The target is the 11 kDa light chain of flagellar outer arm dynein from Chlamydomonas reinhardtii.

Target sequence: MADEKEQQGEQGYQLQSQHFYKIITSYMPESFEQDAVQIALIAVDKYRQLKDIAFYIKHEYDKKYPGSGKATEGVYHCIVGKSFASAVSHETRQFIHMKVDTYHVILWKSKDTPFTPGGE

Starting nanobody, numbered sequentially along the chain: EVQLVESGGGLVQPGGSLRLSCAASGFSFEYAWMHWVRQAPGKGLEWIGRINYDGSTNYAPSLKSLVTISRDNSKNTLYLQMNSLRAEDTATYYCVRTLLGRARGGNPHWGQGTTVTVSS

Predicted starting complex, target first:
């Protein structure tokens, strides 16, 4: 990497990132993962209440990656918090856990229809 | 891979107008903060302005009345419109992408630049 001091001179702070993120666990394809990170960053930048952050992420992700709308096809879900444990089932390669600033964000796709033995 | 390719530079007479373009690829352009930065011969970098993911803009105060930054997300293209050009606008103009958040390898990405010469 070029000398960051030289490259970031007097204009460097105008180009500095406003937030920190880290991917903790991701099974998503690369393009899905990159979009999840970007949408979560926008949500944290735009909103202060956790419910609004979670709603924005889910809504934007469902809009970007719409399904057929059938009840048997999954939709996206999002949890945002500072400290929580979770266990979720998700569609293949449709899960990401990331940290954005002090928040943990999980985003996954799962079916609305509950599983029951011998039936739907 | 992130790629930014500027075009539209060249020789222009004082008082003229010029529109620069920056073609972007390798990322979801619609979520990025995009900037224009210029460097006059023998001078340091000068930040011109940026356009946010929602289309909002911010400009260096000295340039605010002379430039307009816009984006076309359907074409993955950033634009810089410059009016009433003067000799001091002679510079190499760079397209720069930043993200709202920083991670490993999350420094700004720079294009190669396009040269504008304002001369009689």
């Amino acid at each position: 990497m070029a000398d960051e001091k030289e490259q970031q001179g007097e204009q460097g702070y105008q180009l500095q990132s406003q937030h920190f993120y880290k991917i903790i666990t991701s099974y998503m394809p690369e393009s899905f993962e990159q979009d999840a990170v970007q949408i979560a960053l926008i949500a944290v930048d735009k909103y202060r209440q956790l419910k609004d952050i979670a709603f924005y992420i889910k809504h934007e992700y469902d809009k970007k990656y719409p399904g057929s709308g059938k009840a048997t096809e999954g939709v996206y879900h999002c949890i945002v918090g500072k400290s929580f444990a979770s266990a979720v089932s998700h569609e293949t390669r449709q899960f990401i856990h990331m940290k954005v600033d002090t928040y943990h964000v999980i985003l996954w796709k799962s079916k609305d229809t509950p599983f029951t033995p011998g039936g739907e | 891979e992130v790629q930014l390719v500027e075009s539209g530079g060249g020789l222009v007479q004082p008082g003229g107008s010029l529109r620069l373009s920056c073609a972007a690829s390798g990322f979801s352009f619609e979520y990025a903060w995009m900037h224009w930065v210029r460097q006059a011969p023998g001078k340091g970098l000068e930040w011109i302005g940026r356009i946010n993911y929602d289309g909002s803009t911010n400009y260096a105060p000295s340039l605010k009345s002379l430039v307009t930054i816009s984006r076309d997300n359907s074409k993955n293209t950033l634009y810089l419109q410059m009016n009433s050009l003067r000799a001091e606008d002679t510079a190499t103009y760079y397209c720069v992408r930043t993200l709202l958040g920083r991670a490993r390898g999350g420094n700004p990405h720079w294009g190669q630049g396009t040269t504008v010469t304002v001369s009689s």

All structures here are computed, and the effect of each edit is inferred from a predicted interface rather than measured.

## Step 1: Glu30Asp and Arg102Lys

With the starting design as the reference, Glu30Asp in CDR1 and Arg102Lys in CDR3 are together expected to hurt binding. Both preserve charge, but the shorter Asp30 loses the salt bridge to target Lys64. Lys102 keeps the backbone hydrogen bonds to target His19 and Tyr21 while giving up arginine's contact with Ser17. Either edit could be responsible, and neither is kept.

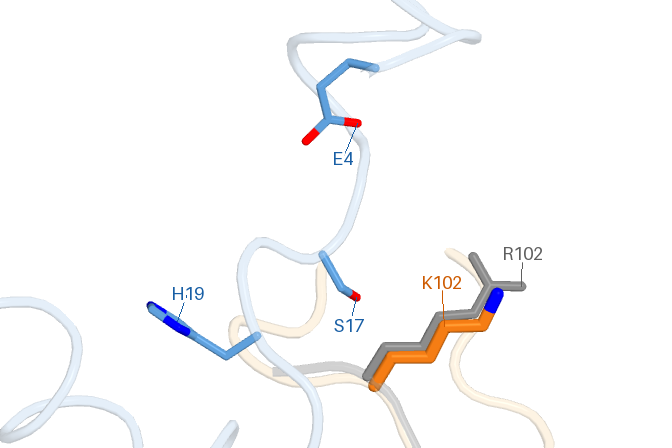
Arg102Lys near target Glu4, Ser17 and His19, with the old side chain gray, the new one orange and target residues blue. Dashes in these pictures mark polar contacts in a single prediction; the text counts only contacts that most of the models share.

## Step 2: Ser28Gln and Tyr53Val

Ser28Gln in CDR1 and Tyr53Val in CDR2 leave predicted binding about unchanged. Glutamine hydrogen-bonds to target Asp35 as serine does, and valine takes over tyrosine's contact with target Ile42. Each seems able to do its predecessor's job, and the reference stays.

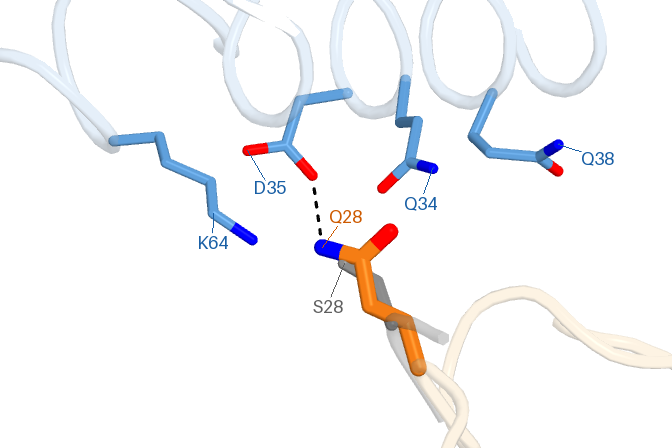
Ser28Gln beside target Gln34, Asp35, Gln38 and Lys64.

## Step 3: Leu100Ile and Gly101Tyr

The CDR3 edits Leu100Ile and Gly101Tyr are expected to make little difference. Leu100 pairs its backbone with target Gln18 and His19 and rests against Leu41, Ile42 and Asp45; of these, Ile100 retains only Leu41. Tyr101 adds packing and hydrogen bonds along target Gln16 to Gln18, but the binder shifts, and its His35 and Thr98 leave target Leu15. Gains and losses may cancel, and both edits are dropped.

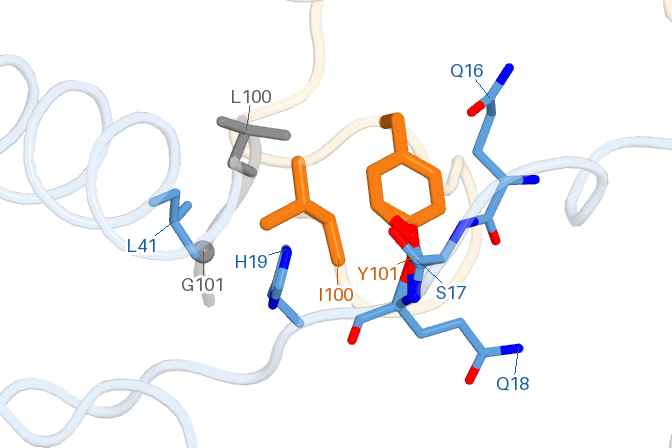
Gly101Tyr and Leu100Ile with target Gln16 to His19 and Leu41, the old binder laid onto the new pose.

## Step 4: Thr98Tyr

Predicted binding is essentially unchanged by Thr98Tyr in CDR3. Threonine contacts target Leu15, while the longer tyrosine also reaches Gln16 and Ser17 and hydrogen-bonds to Glu6 and the Leu15 backbone. Losses elsewhere, including binder Glu30's salt bridge, may offset these additions. The reference keeps threonine.

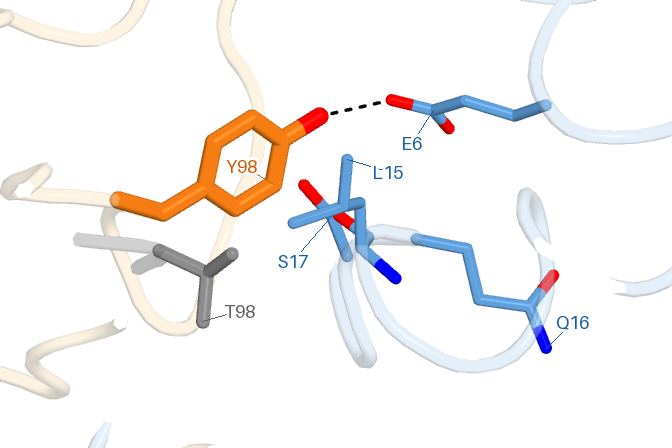
Thr98Tyr with target Glu6, Leu15, Gln16 and Ser17.

## Step 5: Leu100Ile and Ala103Ser

Combining Leu100Ile with Ala103Ser in CDR3 is predicted neither to stabilize nor to destabilize the complex. In a shifted pose, Ile100 lies against target His19, Leu41 and Asp45, and its backbone bonds to Tyr13 instead of Gln18 and His19. Ser103 preserves alanine's contact with target Tyr21 and adds a hydrogen bond to its backbone. Neither edit is retained.

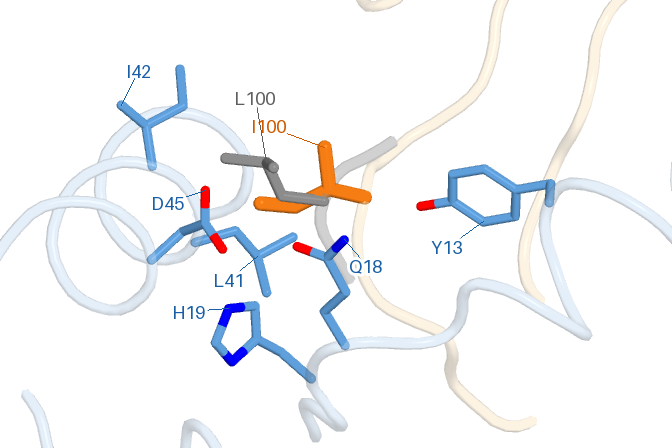
Leu100Ile among target Tyr13, Gln18, His19, Leu41, Ile42 and Asp45.

## Step 6: Ala103Leu

Ala103Leu has little effect on predicted binding. The larger side chain does not build on alanine's contact with target Tyr21. Instead the binder moves, that contact disappears, and the Leu103 backbone bonds to target Glu6. Extra bulk seems to offer nothing here, and the reference stands.

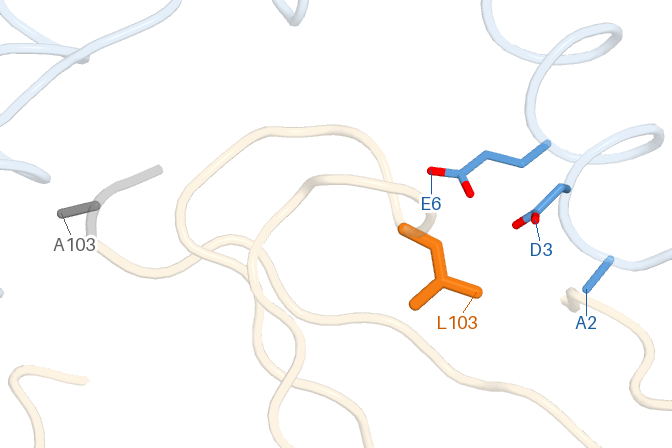
Ala103Leu near target Ala2, Asp3 and Glu6, the old binder laid onto the new pose.

## Step 7: Ser56Asp and Gly101Ala

Ser56Asp in CDR2 and Gly101Ala in CDR3 are expected to be roughly neutral. Binder position 56 has no lasting target contact with either residue. Where Gly101 only brushes the target, alanine meets target Tyr21 and makes a backbone hydrogen bond to Ser17. The pose also shifts and binder Glu30 loses its salt bridge. Both edits are set aside.

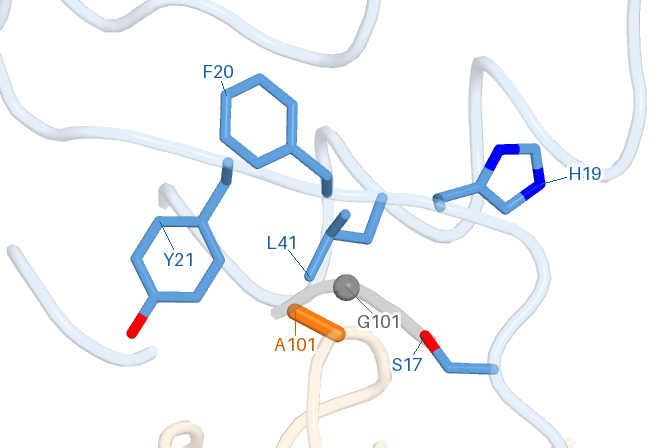
Gly101Ala with target Ser17, His19, Phe20, Tyr21 and Leu41.

## Step 8: Leu99Phe

With Leu99Phe in CDR3, predicted binding stays level. Both residues lean on target Gln38 and hydrogen-bond through their backbone to target Ser17. The ring apparently adds little to what leucine already supplies, so leucine remains.

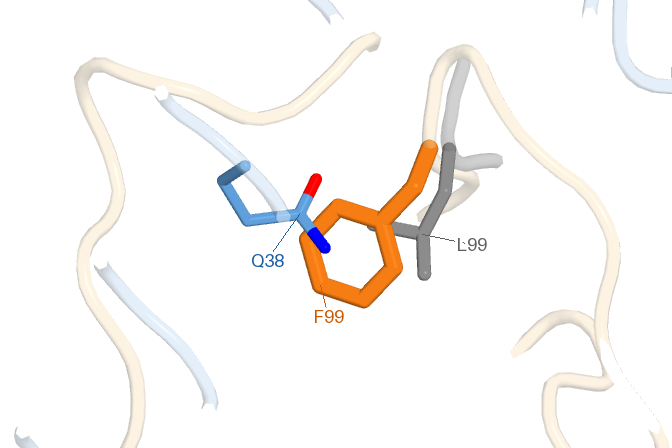
Leu99Phe beside target Gln38.

## Step 9: Arg50Thr and Tyr53Ile

The CDR2 edits Arg50Thr and Tyr53Ile are expected neither to help nor to hurt. Thr50 contacts target Tyr13, whereas arginine only grazes Gln14. Ile53 sits against target Ile42, as tyrosine and valine do, suggesting that this contact needs nonpolar surface but no ring. The reference is unchanged.

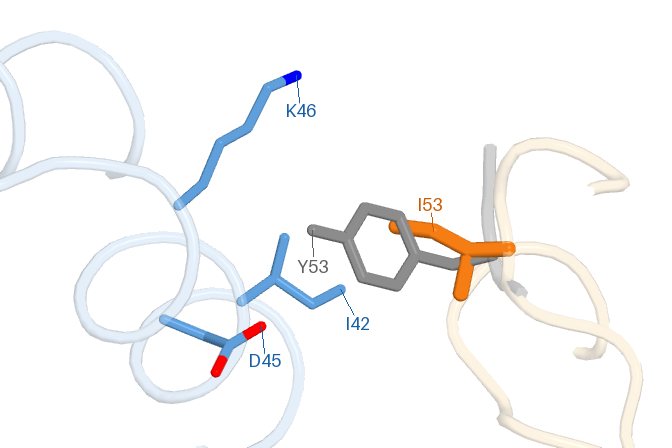
Tyr53Ile with target Ile42, Asp45 and Lys46.

## Step 10: Ala103Gly

Ala103Gly is predicted to stabilize the complex. Removing the methyl group nearly ends this position's contact with target Tyr21, which binder Leu99 now meets. Binder Ser28 and Tyr31 gain hydrogen bonds to target Lys64 and Glu60, respectively, though these also appear in neutral steps. Since serine and leucine bring no gain at 103, glycine's small size or backbone freedom may let the loop settle better. This design becomes the reference.

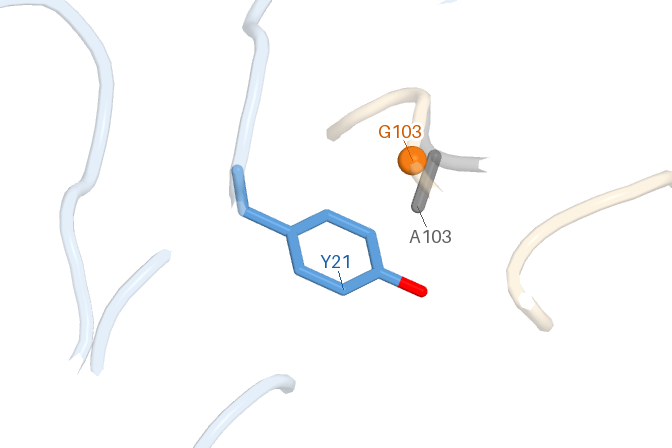
Ala103Gly beside target Tyr21.

## Step 11: Arg102Tyr

Arg102Tyr leaves predicted binding about where it is. Tyrosine keeps the contact with target Phe20 but loses arginine's contact with Ser17 and its backbone pairing with His19 and Tyr21. The binder shifts, and its Leu100 loses backbone pairing too. New contacts, such as binder Trp33 with target Leu15, may compensate. The edit is not adopted at this step.

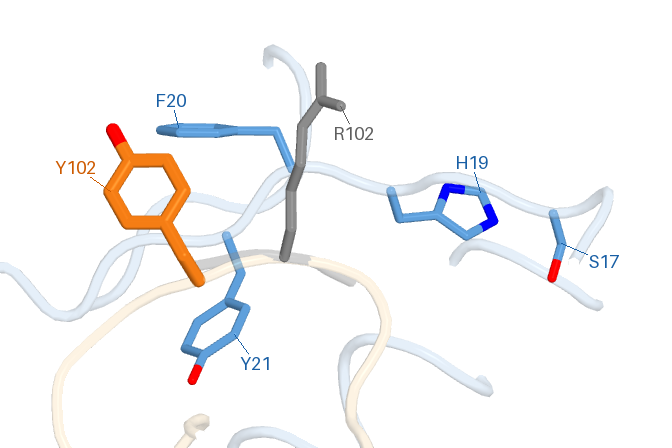
Arg102Tyr with target Ser17, His19, Phe20 and Tyr21.

## Step 12: Arg102Tyr and Gly105Phe

Predicted binding is improved when Arg102Tyr comes with Gly105Phe, also in CDR3. Gly105 hardly reaches target Tyr21, whereas phenylalanine bonds to it through the backbone and spreads across target Tyr21, Ile23, Glu33, Gln34 and Val37. This partly hydrophobic patch, where strand meets helix, suits an aromatic ring.

Tyr102 now keeps the backbone pairing with target His19 and Tyr21, lies against Gln16, Ser17 and Phe20, and hydrogen-bonds to the Ser17 backbone. Binder Arg104 gains a salt bridge to target Glu33. Because Arg102Tyr alone is neutral, Phe105 appears to make the difference, by itself or in cooperation with tyrosine. Both edits enter the reference.

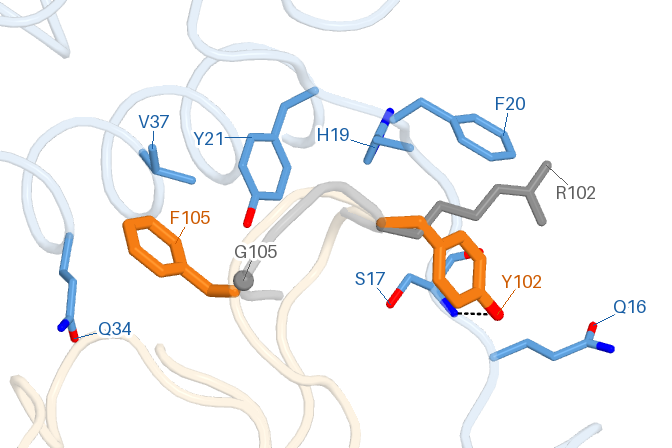
Arg102Tyr and Gly105Phe with target Gln16, Ser17, His19 to Tyr21, Gln34 and Val37.

## Step 13: Trp33Arg

Trp33Arg in CDR1 is expected to help greatly. Tryptophan only skims target Gln18, and arginine makes similarly faint contact with Gln18 and Asp45. Elsewhere, binder Arg97 gains a hydrogen bond to target Gln38. A positive charge near target Asp45 may be favorable, or removing the bulky ring may ease the fit, but the contacts do not explain so large a gain. Arg33 is carried forward.

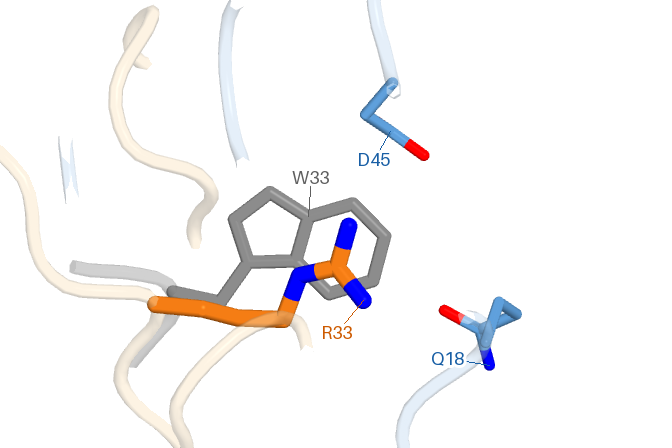
Trp33Arg near target Gln18 and Asp45.

## Step 14: Arg33Trp and Tyr102Arg

The reversions Arg33Trp and Tyr102Arg sharply reduce predicted binding. Trp33 scarcely meets target Asp45, and binder Arg97 loses its bond to target Gln38. Arg102 holds the backbone pairing but lacks tyrosine's contacts with target Gln16, Ser17 and Phe20. Given step 13, losing Arg33 could account for the drop, so the share due to position 102 is uncertain. The reference keeps Arg33 and Tyr102.

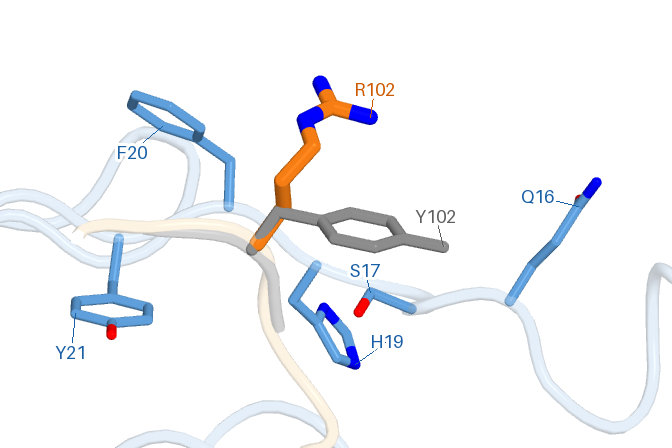
Tyr102Arg with target Gln16, Ser17, His19, Phe20 and Tyr21.

## Step 15: Ser28Trp and Leu100Ser

Ser28Trp in CDR1 with Leu100Ser in CDR3 is predicted to destabilize the complex severely. The binder takes a different pose, with Trp28 against target Asp35, Ile39, Tyr61, Lys64 and Tyr65. Ser100 still touches target Ile42 and bonds through its backbone to Gln38, but loses Leu41, Asp45 and the pairing with Gln18 and His19.

Isoleucine at 100 also loses that pairing in neutral steps, so the missing hydrophobic side chain is a likelier cause, although the bulky tryptophan could itself displace the binder. Both edits are discarded.

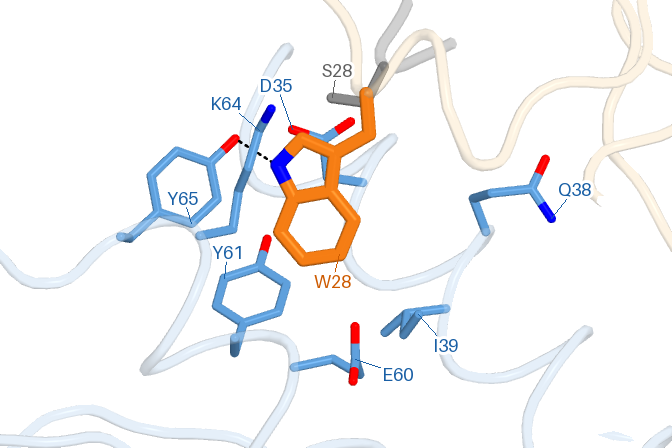
Ser28Trp among target Asp35, Gln38, Ile39, Glu60, Tyr61, Lys64 and Tyr65.

## Step 16: Ala32Asn

Ala32Asn in CDR1 makes no clear difference to predicted binding. Asparagine hydrogen-bonds to target Gln38, which alanine hardly reaches, but binder Arg97 loses its own bond to that residue. This looks like an exchange of partners with no net benefit, and alanine stays.

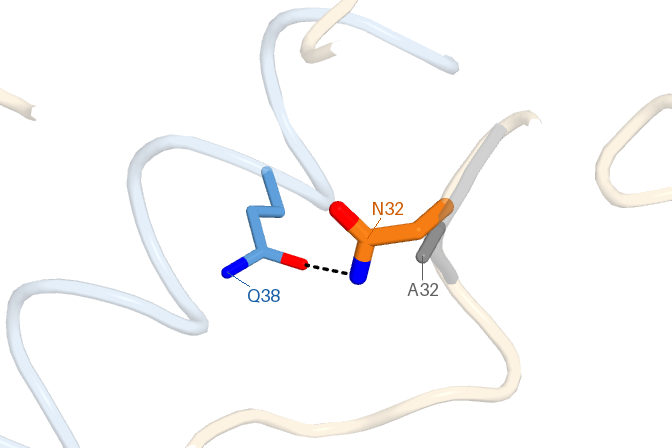
Ala32Asn beside target Gln38.

## Step 17: Phe105Gly

The reversion Phe105Gly is expected to hurt. Glycine gives up the ring's contacts with target Ile23, Glu33, Gln34 and Val37 and only grazes Tyr21. Binder Leu99 returns to target Tyr21, apparently without making up the loss. This single edit isolates the value of Phe105, which the reference retains.

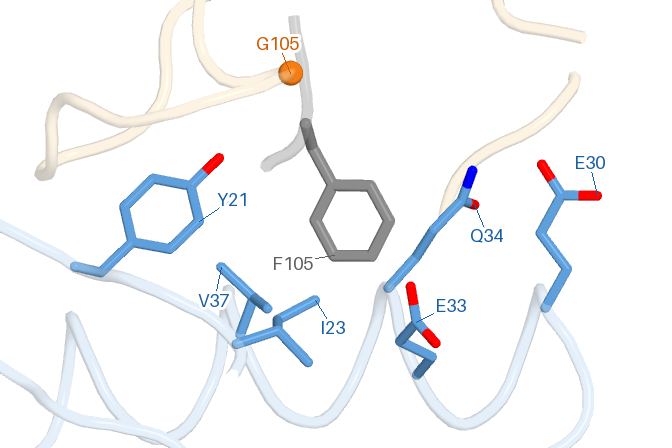
Phe105Gly with target Tyr21, Ile23, Glu30, Glu33, Gln34 and Val37.

## Step 18: Tyr102Arg and Phe105Asn

Predicted binding is reduced by Tyr102Arg with Phe105Asn. Arg102 keeps the backbone pairing and trades tyrosine's packing for a salt bridge to target Glu4. The smaller, polar Asn105 leaves phenylalanine's patch, and binder Arg104 loses its bonds to target Tyr21 and Glu33. The result fits a need for a large nonpolar residue at 105, though the two edits are not separated. Neither is kept.

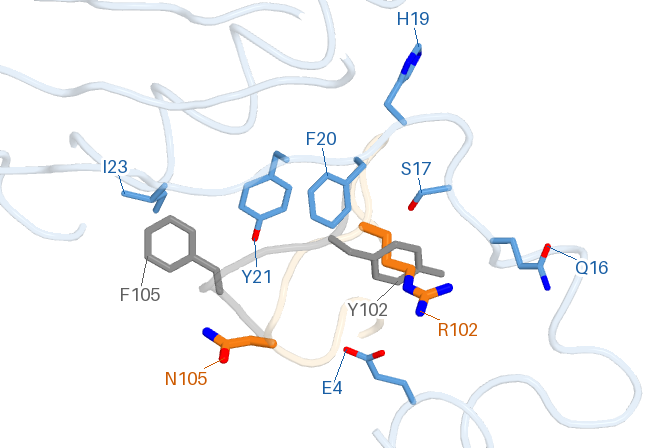
Tyr102Arg and Phe105Asn with target Glu4, Gln16, Ser17, His19 to Tyr21 and Ile23.

## What this target wants from a binder

The best design is the reference from step 13. It carries Trp33Arg, Arg102Tyr, Ala103Gly and Gly105Phe, and its predicted binding is greatly improved over the start, with a confidently modelled interface.

Final sequence: EVQLVESGGGLVQPGGSLRLSCAASGFSFEYARMHWVRQAPGKGLEWIGRINYDGSTNYAPSLKSLVTISRDNSKNTLYLQMNSLRAEDTATYYCVRTLLGYGRFGNPHWGQGTTVTVSS

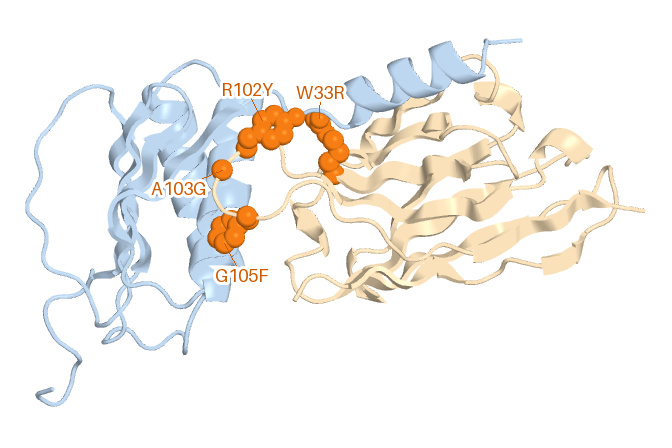
The whole final complex, with the target pale blue, the binder pale orange and side chains that differ from the start as orange spheres.

The predictions favor a CDR3 that pairs its backbone, at positions 100 and 102, with target Gln18, His19 and Tyr21, and sets nonpolar side chains against the neighboring helix. Binder Leu100 covers target Leu41 and Ile42, while Phe105 covers the patch around target Tyr21, Ile23 and Val37. Glycine is the preferred residue tried at binder position 103, and Arg104 supplies a positive charge for target Glu33. Binder Tyr102 fits well, but has no demonstrated benefit alone.

In CDR1, the predictions strongly prefer arginine to tryptophan at 33, for reasons that remain unclear. Binder Ser28, Glu30 and Tyr31 offer polar partners to target Asp35, Lys64 and Glu60. Elsewhere, binder His35, Val96, Thr98 and Trp110 surround target Leu15, and position 53 meets target Ile42 with either an aromatic or a branched nonpolar side chain.

The predictions argue against glycine at binder position 105 and tryptophan at 33. On the less direct evidence of paired edits, they also disfavor Asn105 with Arg102, Ser100 with Trp28, and Asp30 with Lys102. Added bulk at 98, 99, 101 or 103 brings no expected gain, and new contacts there often come at the cost of existing ones.